Engineer: The target is a penicillin-binding protein activator from Gammaproteobacteria.

Target sequence: TQDQDLNGIRFCETPWMLNPSDPTRQQVAAQWPQANGSMGRLYAMGVDAYRLAPRLRELKAVPSLQIDGLTGTLSLNPTQRIERQLQWAEFRNGQVQPLGTSSF

Starting minibinder: SGDLKDAARDAIHDAIDNVKDDDLKDELKDMVDDAFDSLDDDAPAMEVKPLFIPLFGYLWAHMQAHGEPIEAFMAEMQDSFEELGFAN

Predicted structure:
């Protein structure tokens, strides 16, 4: 039925959404229970922003440097925009299964 | 010193001053004011810190969407987070 219609569909999503048992996510949710609700991605963005801030000069100086964040694999391009590589996932048995970035 | 709520709001306003587009700057400051209005004037760190983090993420996303440079903003937000004692 509807569950079978979704099986095999692939999509990109943040590590935050794909890894609810991640220790860093659990620390965020323990400190801010609202992060488990609809505001969760915003908390993940904020934690990533906080972690990136002291490393912006390093990211600017080393173009190949990537940092594993809650919202993706993060790097800084020459125009000072943060680029974000998401994770692939698929529906299987009505549930989301991570595939990682190398599944393609 | 002053109230922690006021210090945090003022620090975020100072970081938003790095935004070059005046309309965006005003919009972001108004949104920050609205968020902080939900807190009591004497709100403790336990209540102020949880507002700071999602605001950091929100502001970052909006600045990037509008092509604003982020380096000074990010540094000032990080410095303020540490100075306000929120890193512990």
């Amino acid at each position: 039925t509807q569950d079978q219609d979704l099986n095999g569909i692939r999509f990109c999503e943040t590590p935050w959404m794909l890894n609810p048992s991640d220790p860093t996510r659990q620390q965020v949710a323990a400190q801010w229970p609202q992060a488990n609700g609809s505001m969760g991605r915003l908390y993940a963005m904020g934690v990533d922003a906080y972690r990136l801030a002291p490393r912006l000069r390093e990211l600017k100086a080393v173009p190949s440097l990537q940092i594993d964040g809650l919202t993706g694999t993060l790097s800084l391009n020459p125009t000072q925009r943060i680029e974000r590589q998401l994770q692939w996932a698929e529906f299987r048995n009505g549930q989301v299964q991570p595939l990682g970035t190398s599944s393609f | 010193s002053g109230d922690l709520k006021d210090a945090a709001r003022d620090a975020i306003h100072d970081a938003i001053d790095n935004v070059k587009d005046d309309d965006l700057k005003d919009e972001l400051k108004d949104m920050v004011d609205d968020a902080f209005d939900s807190l009591d004037d004497d709100a403790p760190a336990m209540e102020v810190k949880p507002l700071f983090i999602p605001l950091f993420g929100y502001l970052w996303a909006h600045m990037q969407a509008h092509g604003e440079p982020i380096e000074a903003f990010m540094a000032e937000m990080q410095d303020s987070f540490e100075e306000l004692g929120f890193a512990n």

All structures and binding effects here are computed and have not been tested experimentally.

The first mutant has Q78K and E82Q in binder helix 4. Gln78 rests against target Tyr50, Ala53 and Pro54, and binder Glu82 hydrogen-bonds to that tyrosine. Does it bind less well than the start?

Analyst: Yes, it is predicted to bind less well. It has no reliable docked structure, but losing two units of negative charge may hurt.

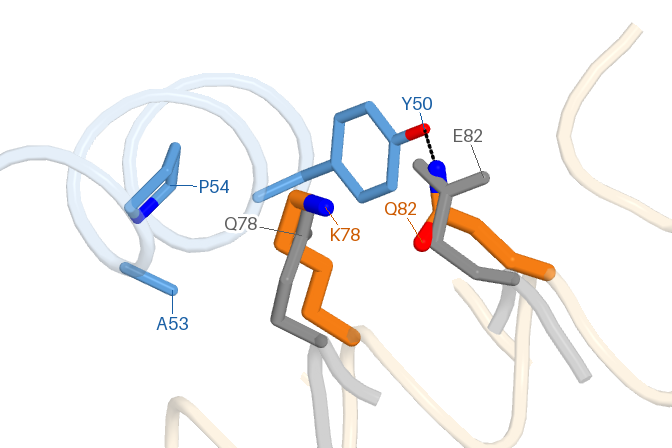
Q78K and E82Q near target Tyr50, Ala53 and Pro54, with old side chains gray, new ones orange and target residues blue. Only one of the repeated predictions is pictured each time, with dashes for its possible hydrogen bonds; a bond that most other predictions lack is treated as absent in the text.

Engineer: In binder helix 3, Pro54 touches target Leu42 and Tyr43, and Phe56 touches target Ala49 and Tyr50. Can I order P54L with F56P without risking binding?

Analyst: No, predicted binding drops sharply. The new proline may distort the helix, though the substitutions aren't separated.

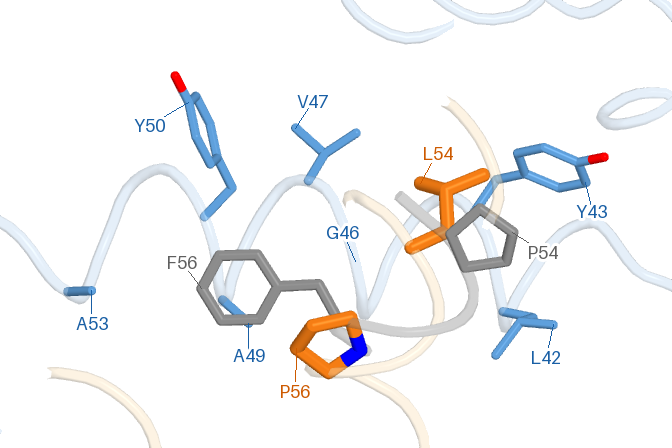
P54L and F56P near target Leu42, Tyr43, Ala49 and Tyr50.

Engineer: Binder Gly57, also in helix 3, grazes target Leu42, Met45 and Gly46. Would G57W be an upgrade?

Analyst: No, a large predicted downgrade. There is probably no room for tryptophan so close to the target helix.

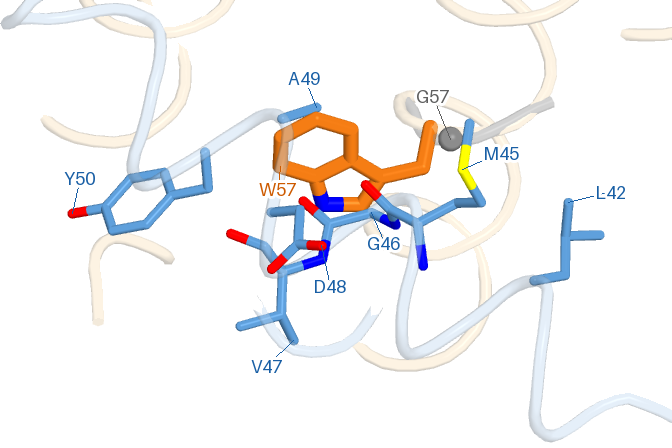
G57W laid onto the earlier pose, near target Leu42, Met45 and Gly46.

Engineer: Take G57T there, plus A87L, where a binder loop alanine brushes target Tyr50. Is binding weaker?

Analyst: Yes, in the prediction. Even threonine may crowd the glycine's spot, although A87L could contribute.

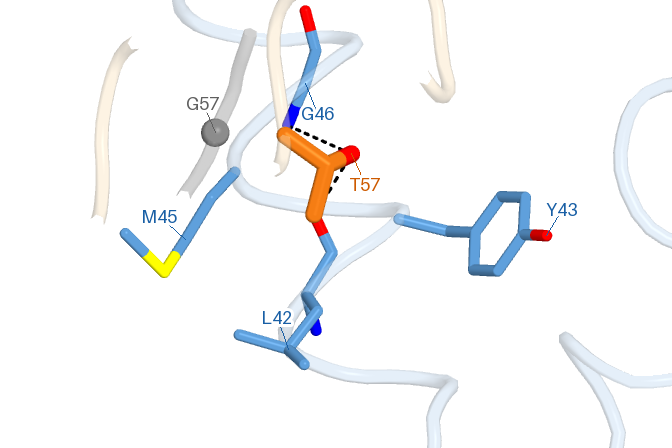
G57T beside target Leu42, Tyr43, Met45 and Gly46.

Engineer: Binder Pro50, in helix 3, lies against target Trp32. Can I safely order P50L?

Analyst: No, binding is expected to drop. With no dependable model of the complex, the cause is unclear.

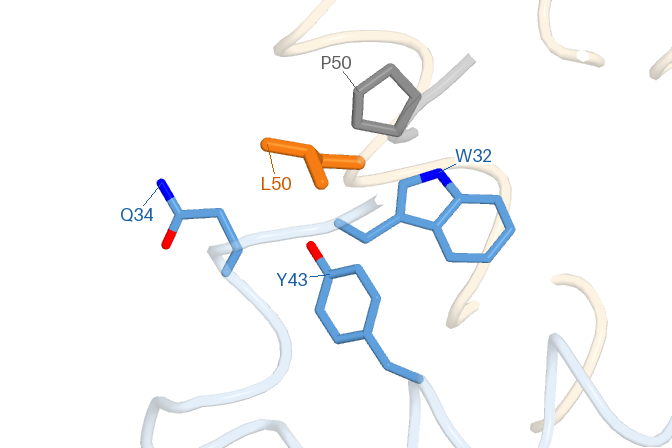
P50L near target Trp32, Gln34 and Tyr43.

Engineer: Binder Lys49 also leans on target Trp32, while Glu82 bonds to target Tyr50. Would K49Y with E82D be an upgrade?

Analyst: No, a computed downgrade. Aspartate may be too short for the hydrogen bond, or the new ring may fit poorly.

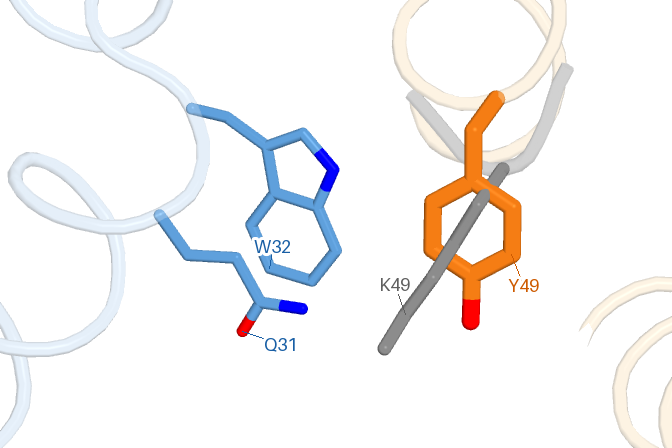
K49Y beside target Gln31 and Trp32.

Engineer: Next come I53L and P54M. Binder Ile53 contacts target Trp32, Tyr43 and Gly46, and Pro54 meets target Leu42 and Tyr43. Does this mutant bind less well than the start?

Analyst: No, it is predicted to bind better and becomes the best design so far. Leu53 sits against target Tyr43, Gly46 and Val47, and Met54 adds target Trp32 and Met39 to proline's contacts. Binder Pro50 gains target Tyr43, while binder Tyr58 loses target Leu42. Together, the new side chains probably fill this hydrophobic patch better.

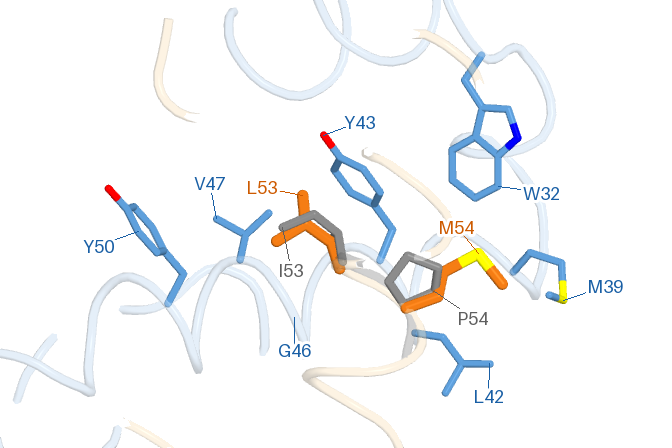
I53L and P54M among target Trp32, Met39, Leu42, Tyr43 and Val47.

Engineer: On that design, can I order F56M without worry? Binder Phe56 covers target Ala49 and Tyr50.

Analyst: No, modelled binding falls. Methionine keeps both partners, but binder Trp60 loses target Asp48 and binder Glu71 loses target Leu56. A rigid ring may seat the helix better.

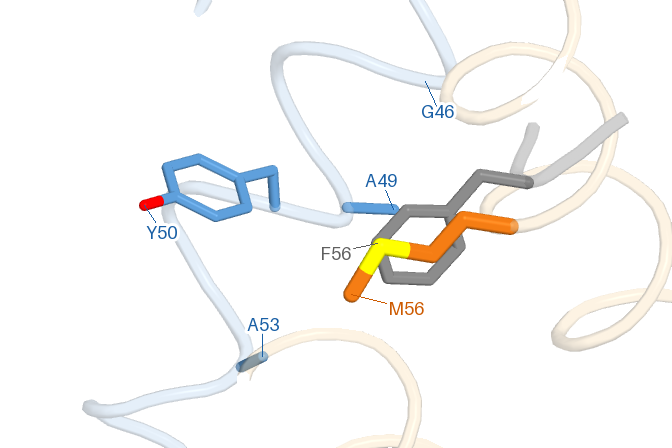
F56M against target Ala49 and Tyr50.

Engineer: Binder Phe81, in helix 4, also touches target Tyr50. Suppose someone swaps in F81V. Is that an upgrade?

Analyst: No, the prediction is more of a wash, so Phe81 stays. Valine still reaches the tyrosine, which may suffice, although binder Leu53 loses target Gly46 and Val47.

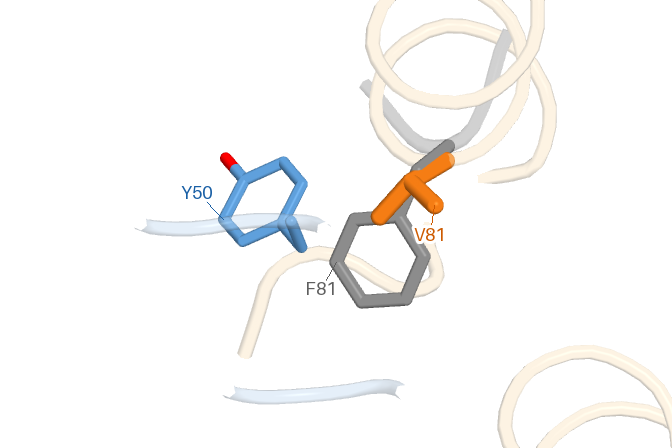
F81V beside target Tyr50.

Engineer: Binder Pro50 now touches target Trp32 and Tyr43. Does P50R weaken binding?

Analyst: No, predicted binding improves, and P50R is kept. Arginine retains both contacts and hydrogen-bonds to target Tyr43. That polar tip may supply what leucine lacked in the starting design.

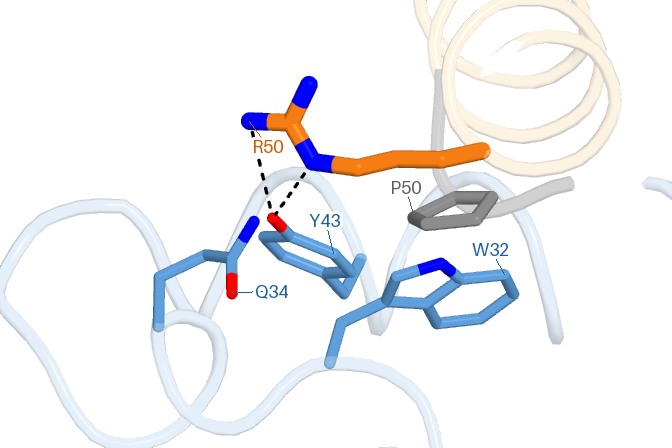
P50R near target Trp32, Gln34 and Tyr43.

Engineer: Binder Leu53 now meets target Trp32, Gly46 and Val47. Further along helix 3, Gln64 touches and hydrogen-bonds to target Arg81 and Ile82. Is L53F with Q64R safe to order?

Analyst: No, expect a large loss of binding. Phenylalanine may be too bulky, or the new arginine may repel target Arg81.

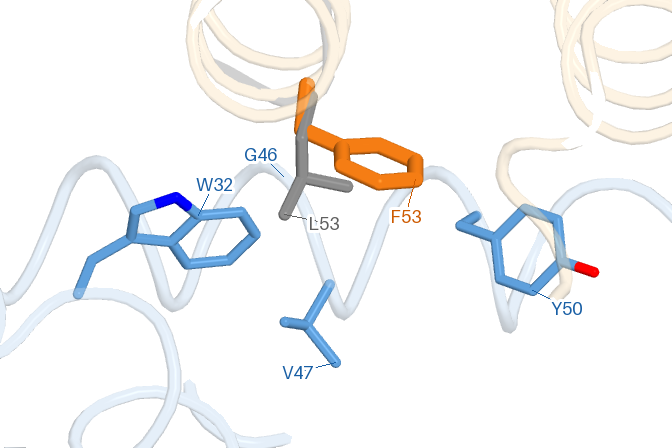
L53F laid onto the earlier pose, near target Trp32, Gly46 and Val47.

Engineer: Binder Met46, in helix 3, rests on target Trp32 and makes a backbone hydrogen bond to it. Binder Gln78 touches target Tyr50 and Ala53. Would M46I with Q78H be an upgrade?

Analyst: Yes, a predicted upgrade, and both carry forward. The old contacts persist, while Ile46 adds target Gln31 and His78 adds target Pro54. Closer packing at either site could explain the gain.

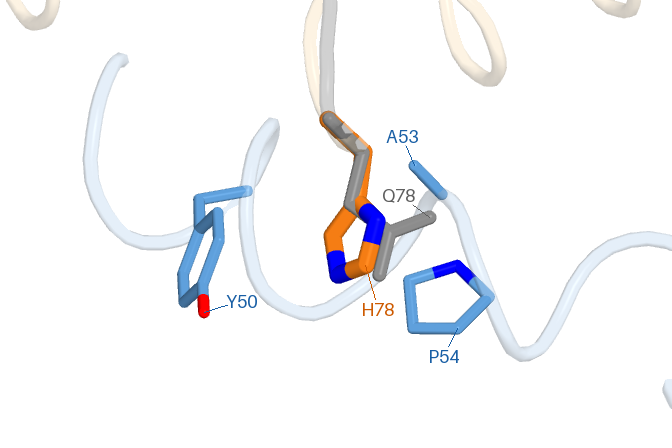
Q78H against target Tyr50, Ala53 and Pro54.

Engineer: Binder Glu47 skims target Trp32, and Met74, in helix 4, contacts target Ala49, Leu52, Ala53 and Leu56. Does E47Q with M74L bind less well than the best design so far?

Analyst: Yes, as modelled. Gln47 has no stable contact, Leu74 loses target Ala49 and Leu52, and binder Ile46 releases target Gln31 and Trp32. These losses seem to outweigh new contacts from binder Leu53 and Met54.

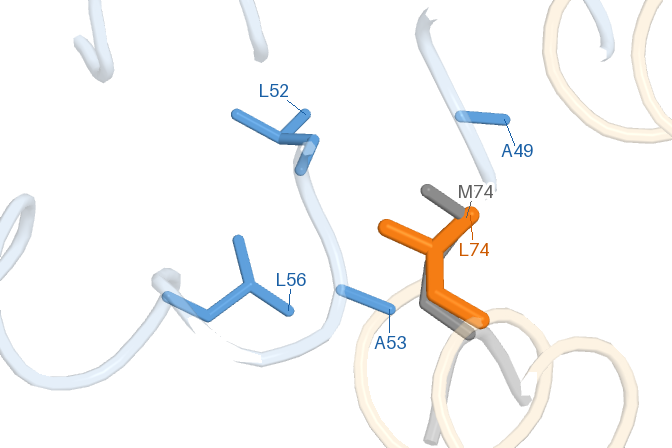
M74L near target Ala49, Leu52, Ala53 and Leu56.

Engineer: Can I order L53N with F81V and keep binding? Binder Leu53 lies on target Trp32, Gly46 and Val47, and Phe81 on target Tyr50.

Analyst: No, computed binding falls steeply. F81V alone was about neutral earlier, so the likelier cause is polar asparagine in a hydrophobic patch.

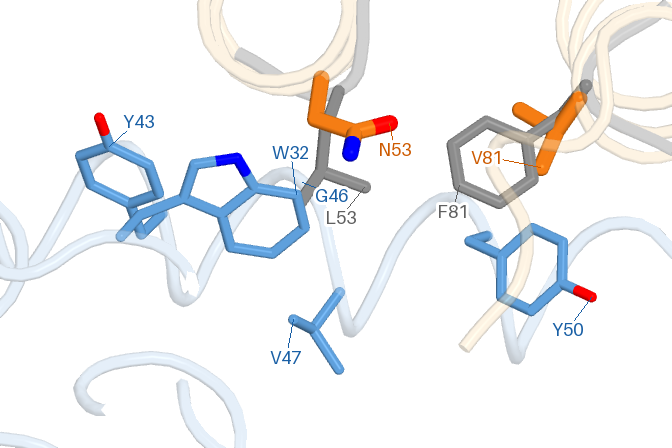
L53N and F81V near target Trp32, Gly46, Val47 and Tyr50.

Engineer: Binder Phe81 presses on target Tyr50, which binder Ala87 only brushes. Would F81Y with A87S be an upgrade?

Analyst: No, predicted binding is about level, and neither is kept. Both contacts stay as they were, so the added hydroxyls apparently offer little.

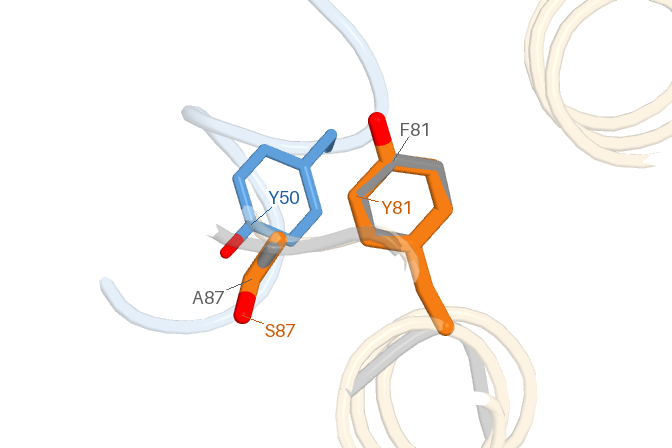
F81Y and A87S beside target Tyr50.

Engineer: Binder Ile46 contacts target Gln31 and Trp32, with a backbone bond to the latter, which binder Glu47 grazes. Does I46E with E47K bind less well?

Analyst: Yes, far less well by prediction. Glu46 hardly reaches target Gln31, and Lys47 finds no lasting partner. Binder Lys49 and Arg50 lose their hydrogen bonds to target Gln31 and Tyr43, though binder Met54 gains target Met39. The changed charges and lost packing probably loosen this end of the helix.

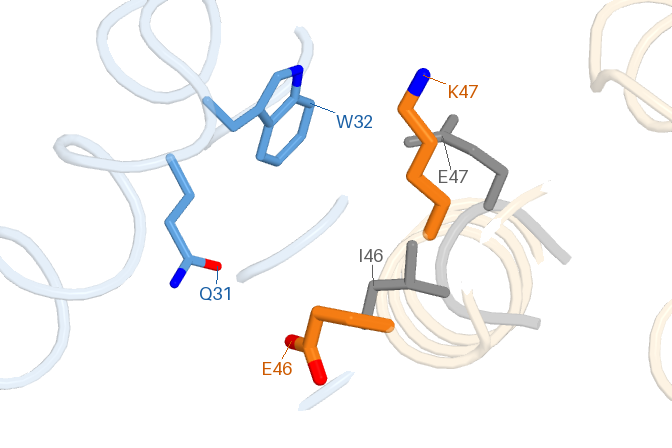
I46E and E47K near target Gln31 and Trp32.

Engineer: Binder Arg50 touches target Trp32 and bonds to target Tyr43, while Glu71, in binder helix 4, forms a salt bridge with target Lys60. Can I order R50F with E71D without concern?

Analyst: No, binding is expected to drop greatly. Phenylalanine cannot make arginine's hydrogen bond, and the shorter aspartate may strain the salt bridge, but no trustworthy structure settles the cause.

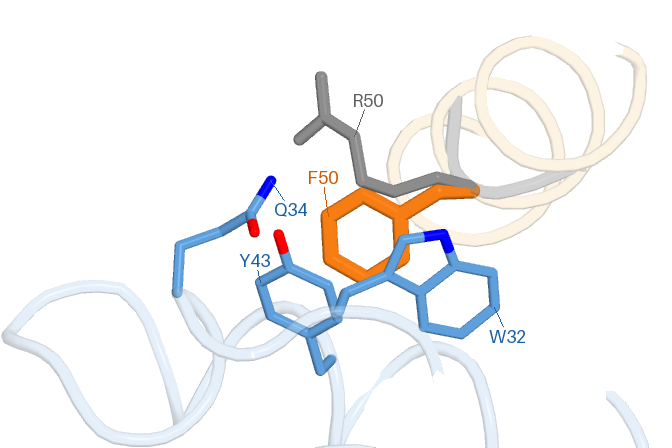
R50F laid onto the earlier pose, near target Trp32, Gln34 and Tyr43.

Engineer: Which design is best overall?

Analyst: The one carrying M46I, P50R, I53L, P54M and Q78H. Its interface is confidently modelled, and it is predicted to bind far better than the start.

Final sequence: SGDLKDAARDAIHDAIDNVKDDDLKDELKDMVDDAFDSLDDDAPAIEVKRLFLMLFGYLWAHMQAHGEPIEAFMAEMHDSFEELGFAN

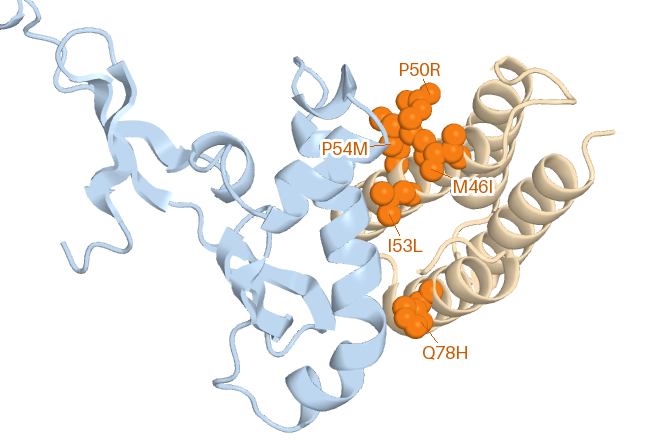
The final complex, with the target pale blue, the binder pale orange and the substituted side chains as orange spheres.

Engineer: What does this target want from a binder?

Analyst: The predictions favor hydrophobic packing supported by polar bonds. On binder helix 3, that means Ile46 against target Trp32, Leu53 and Met54 over the patch from target Leu42 to Val47, and an arginine at 50 that both packs and hydrogen-bonds. Aromatic Phe56 and tiny Gly57 are preferred too. Binder Trp60 and Gln64 hold the region around target Ile82, though neither is varied alone.

On binder helix 4, the favored design has flexible Met74 in a hydrophobic patch, His78 on target Tyr50 and Pro54, and glutamates at 71 and 82 reaching target Lys60 and Tyr50. Binder position 81 is tolerant.

The predictions argue against bulk at binder position 57 and, less certainly because the substitutions come in pairs, against proline at 56, a polar or aromatic residue at 53, charge at 46 and shorter acids at 71 or 82.